# Changing an antibody Fv against a viral lysozyme inhibitor domain protein

The target was a viral C-type lysozyme inhibitor domain-containing protein.

Target sequence: MKYLLIIATLFSTQAMATDMVCSADGFQTVFKVDGNTLIDTNEHVVAEEISTGKFMAQDQFGEVVYTIHGNKIVMQFSGVIKEYNCK

Starting Fv: VH: DVQLVESGGGLVQPGGSRKLSCAASGFTFSDYEMHWVRQAPEMGLEWVAYISQSGLFIYYGDTVKGRFTISRDNPKNTLFLQMTSLRSEDTAMYYCARMRIGFFGDESSNDYWGQGTSVTVSS VL: NIMLTQSPSSLAVSAGERVTMSCKSTQSLLGGRGSRIYLAWYQQKPGQSPKLLIYWASTRASGVPDRFTGSGSGTDFTLTINSVQPEDLAVYYCHQSVKGNTFGGGTKLEIK

Backbone model:
């Protein structure tokens, strides 16, 4: 499932949302982190928290995992690691 | 008025290369993942390649992996398929498609397919 | 990989008849999170590109007539056309998007 299900974050209050403006290797996006949900707004990926600061989405091609480390987000998919630097 | 128009097909020798294009209009191209699907003469449909909205995620069918490269130019609303090491079994009509992704409740996403461009691999 | 087997490979019916065709998968098409079944049906009329008819096993795409009904769950799926019309002459493909993308081999419908 490319968009795992829930755009429940659309109904979350903005007071709970954190927007992180991030870039990595020529890719730029805004991650919206809202409670237990992380959204890559450029790819329309909706990932859910599976442990503190770690979010996962799954689709027909496999899973992508996002880990928040301060002002960085580490994305892992298909054995590839991409590190976003966020503001 | 979603429209997808493929081009770049034609006759090519085995081992040759060809780059297909798909021009998109009538929607915000960068908001949608895109696919290539092919159909050999008198055969069924075979999914070929996928590319995510910004091009971050890319996947291929097993029969073309390593030989074909999907790409997109979002400012120009264009999808590409670079084909190399072409073989006779690559002979097919090639469709560019915005396929419905299985969303919970977002019904704005419909399938749109181009008319196809034909590639014939023959000596 | 998930394989889809369609049956029959072809059939011919008179206009107004009910048609049923089958799609069977080697694995469940239930998506892990949303309880959605990622089985779709496509119609391809002669000389045309494919058109989406049904998604999520039973939901009709916009503009698809009510005579088209999708059903089934797990690994067994059915497309039914109630009262076939002449314009329904086509090949019908099932498609899965739970693991990669796979089309079935197709069922050719002819009107006699």
């Amino acid at each position: 499932m490319k968009y795992l299900l829930i755009i429940a974050t659309l109904f979350s209050t903005q007071a709970m949302a954190t927007d992180m403006v991030c870039s990595a290797d020529g890719f730029q996006t805004v991650f919206k982190v809202d409670g237990n949900t992380l959204i890559d707004t450029n790819e329309h990926v909706v990932a859910e928290e599976i442990s503190t600061g770690k979010f996962m989405a799954q689709d027909q091609f496999g899973e992508v995992v996002y880990t928040i480390h301060g002002n960085k987000i580490v994305m892992q998919f298909s054995g590839v690691i991409k590190e976003y630097n966020c503001k | 008025d979603v429209q997808l128009v493929e081009s770049g097909g034609g006759l090519v020798q085995p081992g040759g290369s060809r780059k297909l294009s798909c021009a998109a209009s009538g929607f915000t191209f960068s908001d949608y993942e895109m696919h290539w699907v092919r159909q050999a003469p008198e055969m069924g449909l075979e999914w070929v390649a996928y590319i995510s909205q910004s091009g971050l995620f890319i996947y291929y069918g097993d029969t073309v992996k390593g030989r074909f490269t999907i790409s997109r130019d979002n400012p120009k609303n264009t999808l590409f398929l670079q084909m190399t090491s072409l073989r006779s079994e690559d002979t097919a009509m090639y469709y560019c498609a915005r396929m419905r992704i299985g969303f919970f409740g977002d019904e704005s996403s419909n399938d749109y397919w181009g008319q196809g461009t034909s590639v014939t691999v023959s000596s | 990989n998930i394989m889809l087997t369609q049956s029959p490979s072809s059939l011919a019916v008179s206009a107004g008849e009910r048609v049923t065709m089958s799609c069977k998968s080697t694995q469940s098409l239930l998506g892990g999170r949303g309880s959605r079944i990622y089985l779709a049906w496509y119609q391809q009329k002669p000389g045309q590109s494919p058109k989406l008819l049904i998604y999520w096993a039973s939901t009709r795409a916009s503009g698809v007539p009510d005579r088209f009904t999708g059903s089934g769950s797990g690994t067994d799926f059915t497309l039914t056309i109630n009262s076939v019309q002449p314009e329904d002459l086509a090949v019908y493909y099932c498609h899965q998007s739970v693991k990669g993308n796979t089309f079935g081999g197709g069922t050719k419908l002819e009107i006699k």

All structures and outcomes here came from a prediction model rather than from measurement, so real binding may differ.

## Round 1

The changes were H:S52→A in CDR-H2 and L:G100→F in CDR-L3. (H: and L: mark the binder's heavy and light chains, each numbered sequentially; target residues have no prefix.) The serine had hydrogen-bonded to E43, and the glycine had shared a backbone hydrogen bond with Q60.

The modelled interaction became far weaker, with no reliable placement of the Fv. Losing the hydroxyl that bonded to E43 was a plausible cause, though neither change was tested alone.

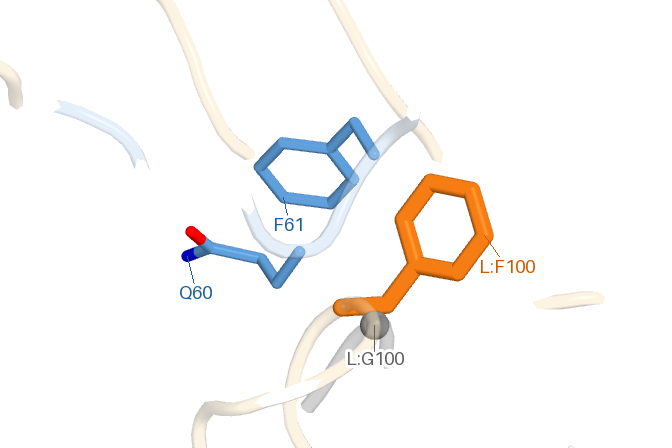
L:G100→F overlaid on the earlier pose, with the old side chain gray, the new one orange, and target residues Q60 and F61 blue. Dashes in these pictures mark polar contacts in a single prediction; the text goes by what most predictions agree on, which may be fewer bonds.

## Round 2

H:F57→Y added a hydroxyl to a CDR-H2 ring that lay against E43, V64, M75 and F77.

This weakened the modelled interaction. Tyrosine still touched E43 and F77 and gained a hydrogen bond to Y66, but lost V64 and M75. The new bond apparently did not repay the lost hydrophobic packing.

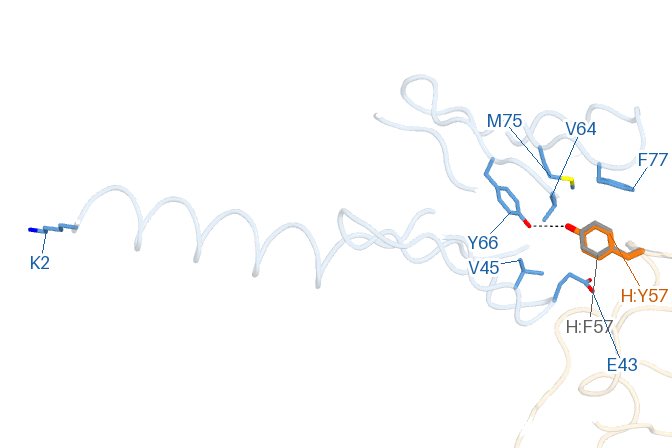
H:F57→Y among E43, V64, Y66, M75 and F77.

## Round 3

H:Q53→P in CDR-H2 was paired with L:R33→F in CDR-L1. The glutamine had held E43 through packing and two hydrogen bonds, while the arginine only grazed E48 and M56.

The modelled interaction came out weaker. Proline touched E43 and H44 without either bond, and phenylalanine found no lasting partner. The Fv also shifted, separating H:W47 from F61 and breaking the bond from L:G100 to Q60. Proline's lack of hydrogen-bond donors may have contributed.

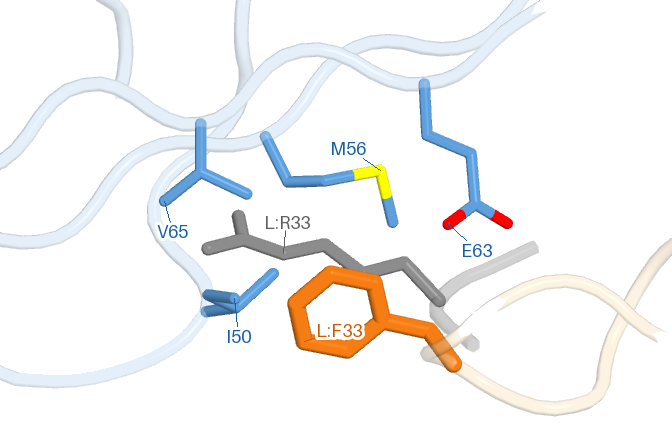
L:R33→F with I50, M56, E63 and V65, the old binder overlaid on the new pose.

## Round 4

H:Y50→M replaced a CDR-H2 ring resting on F61, and L:G34→S altered a CDR-L1 position with no consistent target contact.

The result was a much weaker modelled interaction and an uncertain binding mode. F61 may need a flat aromatic partner here, although an effect of the serine on its loop could not be excluded.

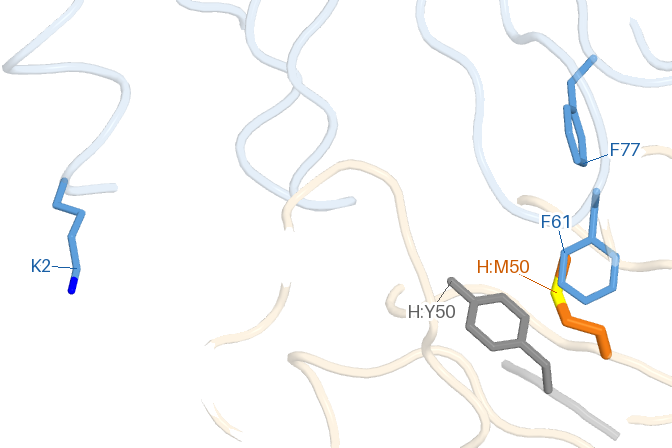
H:Y50→M with K2, F61 and F77.

## Round 5

Both changes fell in CDR-H2: H:L56→E and H:Y59→N. The leucine had nestled against F27, E43, M75 and K82, and the tyrosine against F61.

The modelled interaction weakened sharply, leaving no trustworthy pose. Both changes swapped packing surface for polar groups, and glutamate might also have repelled E43.

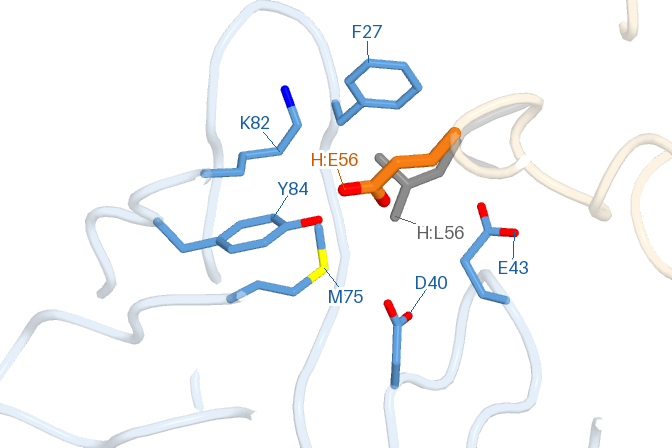
H:L56→E overlaid on the earlier pose, near F27, E43, M75 and K82.

## Round 6

L:N101→L replaced a CDR-L3 residue that only brushed Q60 and F61.

The modelled interaction was essentially unchanged, and the starting Fv remained the current lead. Leucine brushed the same two residues, probably too lightly to matter in this setting. Elsewhere, H:D31 lost contact with target H44.

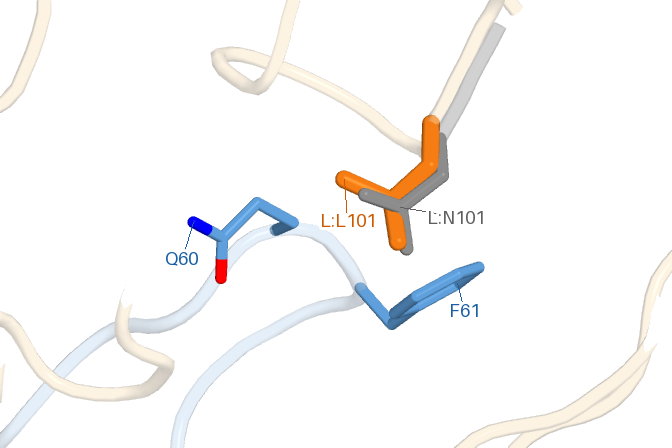
L:N101→L beside Q60 and F61.

## Round 7

This round combined H:G55→F, H:F104→Y, L:R33→E and L:Y38→F. H:G55 in CDR-H2 had faint contact with F27 and E43, as did L:R33 with E48 and M56. The two aromatics, in CDR-H3 and CDR-L1, had no stable partners.

Together they made the modelled interaction far weaker, and the complex could not be placed reliably. Crowding at H:55 or a negative charge near E48 could have been responsible, but the effects were inseparable.

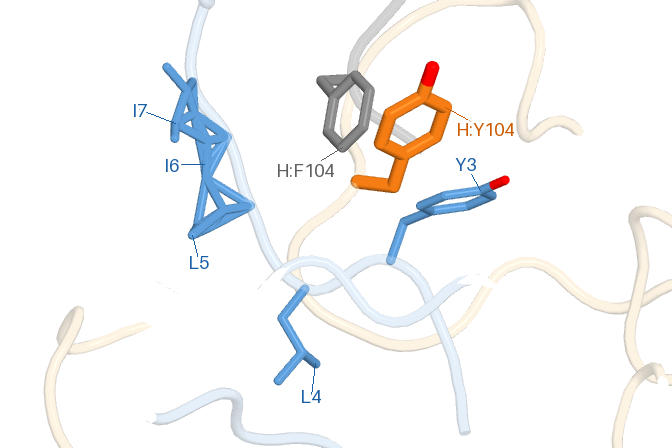
H:F104→Y with target residues Y3, L4, L5, I6 and I7.

## Round 8

H:L56→K put a positive charge where leucine had touched F27, E43, M75 and K82.

That alone greatly weakened the modelled interaction, and no dependable pose emerged. Lysine was probably a poor match for the nonpolar F27 and M75 and the like-charged K82. Taken with round 5, this suggested that the site preferred a hydrophobic side chain to either charge.

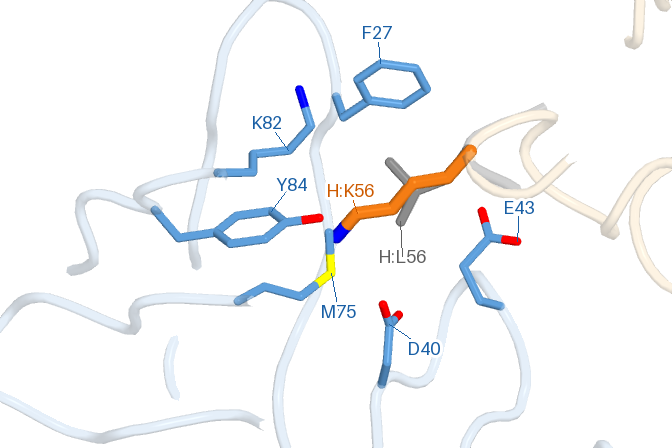
H:L56→K overlaid on the earlier pose, near F27, E43, M75 and K82.

## Round 9

The changes were H:D31→G, H:F57→Y, H:F103→Q and L:G100→N. H:D31 in CDR-H1 had touched target H44, H:F57 had covered E43, V64, M75 and F77, and L:G100 had bonded to Q60. H:F103 in CDR-H3 had no persistent contact.

A far weaker modelled interaction followed, without a credible pose. The tyrosine had already been unfavorable alone, and the larger drop suggested that the other changes added to the cost.

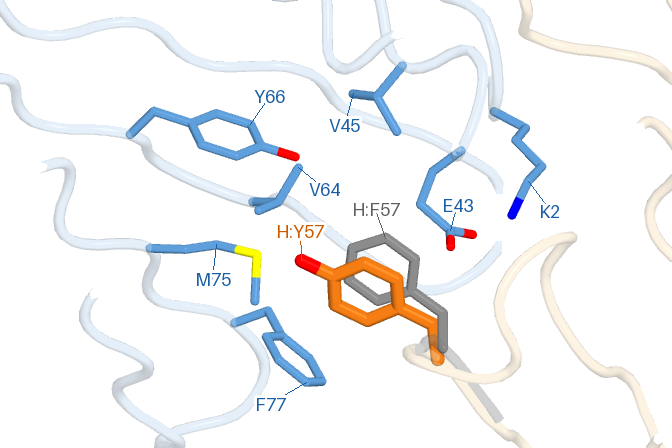
H:F57→Y overlaid on the earlier pose, with E43, V64, M75 and F77.

## Round 10

H:G55→A added a methyl group where CDR-H2 skimmed F27 and E43.

The modelled interaction held about level, and the change was not kept. Alanine made the same faint contacts, while H:Q53 lost its backbone hydrogen bond to E43. A small side chain seemed tolerable, and that particular bond dispensable.

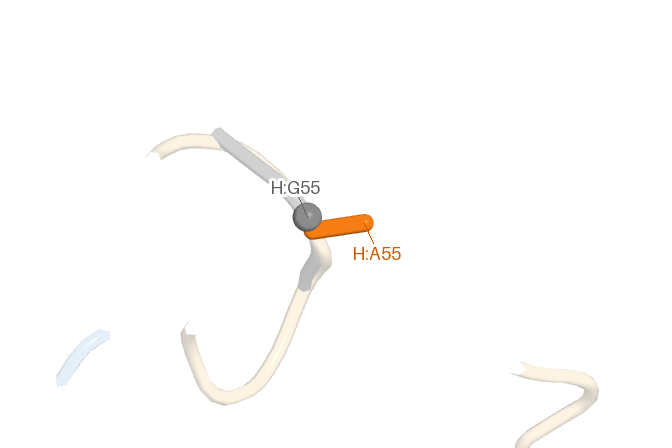
H:G55→A, with no target residue near enough to draw.

## Round 11

H:S54→E and H:L56→N were made together in CDR-H2. The serine had bonded to E43 through both backbone and side chain, beside the leucine's patch of F27, E43, M75 and K82.

The modelled interaction got much weaker, and the Fv's position became uncertain. Likely causes were an acid facing E43 in place of a hydroxyl, and a polar amide in place of leucine.

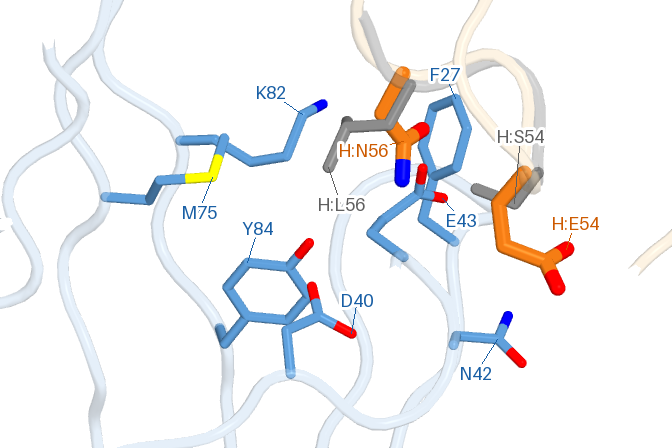
H:S54→E and H:L56→N overlaid on the earlier pose, with F27, N42, E43 and M75.

## Round 12

L:G100→Y placed a ring on the CDR-L3 residue whose only contact had been its backbone bond to Q60.

The modelled interaction grew stronger, making this the current lead. Tyrosine preserved the bond and added packing against F61, which probably explained the gain. Since a ring fitted here, H:S52→A became the likelier culprit in round 1.

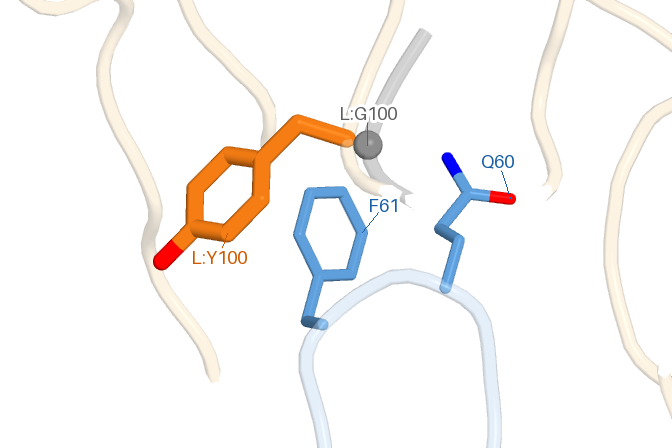
L:G100→Y beside Q60 and F61.

## Round 13

H:G105→R in CDR-H3 accompanied another try of L:N101→L. In the current lead, the glycine had no regular contact, and the asparagine hydrogen-bonded to Q60.

The pair strengthened the modelled interaction, and both were carried forward. Leucine traded the hydrogen bond for packing on F61, while arginine lightly touched target H44. The neighboring L:Y100 may have helped leucine settle as it had not in round 6, but arginine could also have contributed.

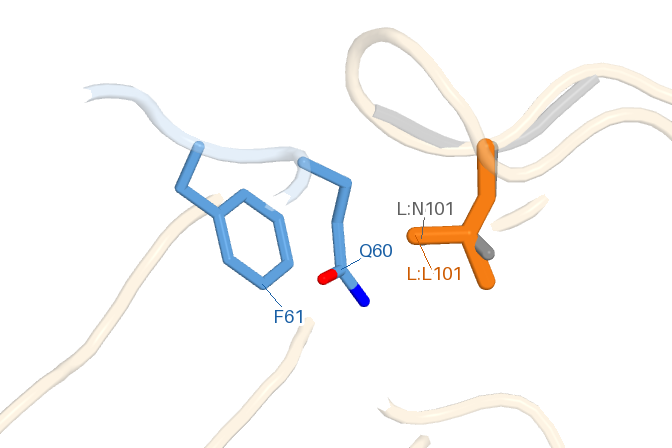
L:N101→L with Q60 and F61.

## Round 14

This round introduced H:F57→R, H:N110→G, L:G34→R and L:V98→A. The phenylalanine had lain against E43, V64, M75 and F77, and L:V98 in CDR-L3 had grazed D59 and Q60. H:N110 in CDR-H3 and L:G34 had no settled contacts.

The modelled interaction became stronger, and this variant took over as the current lead. H:R57 formed salt bridges with E43 and D59 while retaining V64, M75 and F77. L:A98 just reached Q60, and the other two stayed unengaged. Nearby, H:L56 exchanged F27 and E43 for D25 and Y84, H:S54 picked up F27, and H:Q53 lost its bond to the E43 backbone.

Arginine's long stem plausibly preserved the packing that tyrosine had lost, while its tip matched the acids. Still, no change was tested separately.

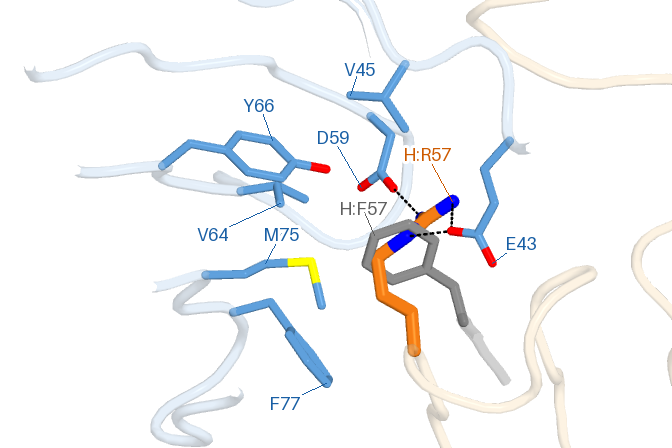
H:F57→R among E43, D59, V64, M75 and F77.

## Round 15

L:L101→I moved the branch point of a side chain resting on F61.

The strength of the modelled interaction hardly moved, so leucine stayed. Isoleucine also packed against F61, suggesting that either shape served. Elsewhere, H:I101 gained a backbone hydrogen bond to Q60 and H:F104 reached V46; the contacts did not explain why these brought no benefit.

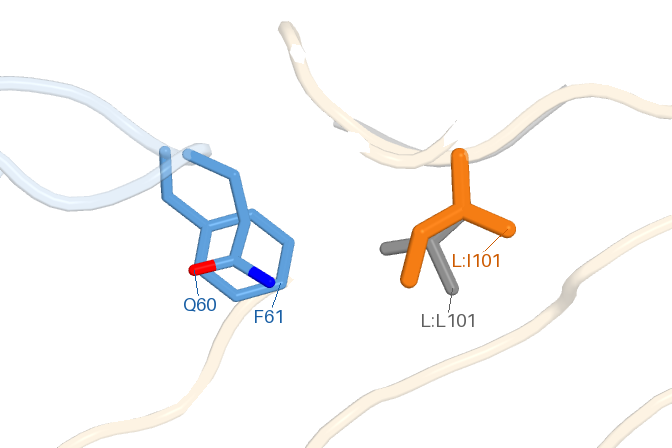
L:L101→I beside Q60 and F61.

## Round 16

H:Y50→F removed the hydroxyl from a ring touching F61, and H:I58→S shrank a CDR-H2 residue at the edge of F77.

The modelled interaction stayed about the same, and neither change was adopted. Both contacts persisted. Alongside round 4, this suggested that the ring at H:50 mattered more than its hydroxyl.

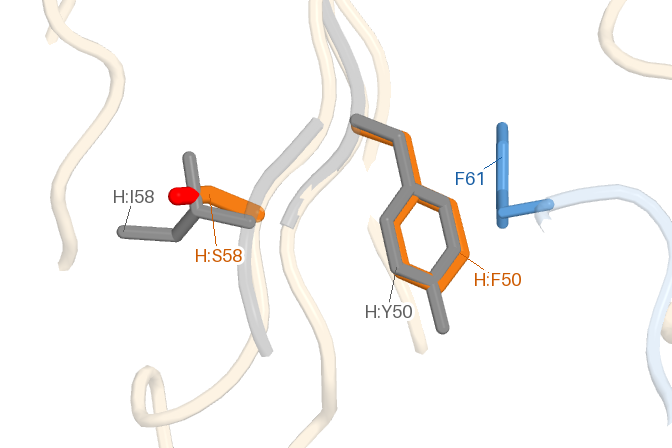
H:Y50→F and H:I58→S with F61.

## The resulting design and its lessons

The best design came from round 14, with a far stronger modelled interaction than the start. It carried H:F57→R, H:G105→R, H:N110→G, L:G34→R, L:V98→A, L:G100→Y and L:N101→L.

Final Fv: VH: DVQLVESGGGLVQPGGSRKLSCAASGFTFSDYEMHWVRQAPEMGLEWVAYISQSGLRIYYGDTVKGRFTISRDNPKNTLFLQMTSLRSEDTAMYYCARMRIGFFRDESSGDYWGQGTSVTVSS VL: NIMLTQSPSSLAVSAGERVTMSCKSTQSLLGGRRSRIYLAWYQQKPGQSPKLLIYWASTRASGVPDRFTGSGSGTDFTLTINSVQPEDLAVYYCHQSAKYLTFGGGTKLEIK

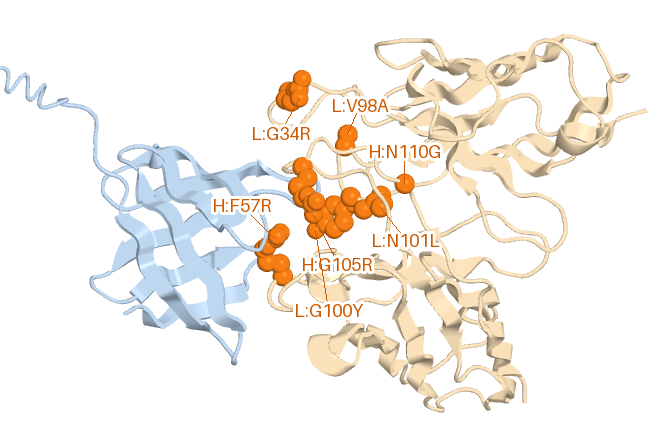
The final complex, with the target pale blue, the binder pale orange, and changed side chains as orange spheres.

The predictions favored a binder anchored on two target loop residues. E43 was best served by hydrogen-bonding serines at H:52 and H:54 and by arginine at H:57, which also paired with D59 and covered V64, M75 and F77. F61 suited an aromatic and hydrophobic surround: H:W47, a ring at H:50, H:Y59, L:Y100 with its backbone bond to Q60, and leucine or isoleucine at L:101. At H:56, nonpolar leucine was preferred against M75 and its neighbors.

Around that core, H:F103, H:F104 and H:R105 together covered target H44, V45, A57, D59 and Q60, and L:R33 formed a salt bridge with E48, though none was tested alone.

The clearest things to avoid were lysine at H:56 and tyrosine at H:57. Less directly, the predictions also argued against other polar residues at H:56, removing the serine hydroxyls around E43, and stripping rings away from F61.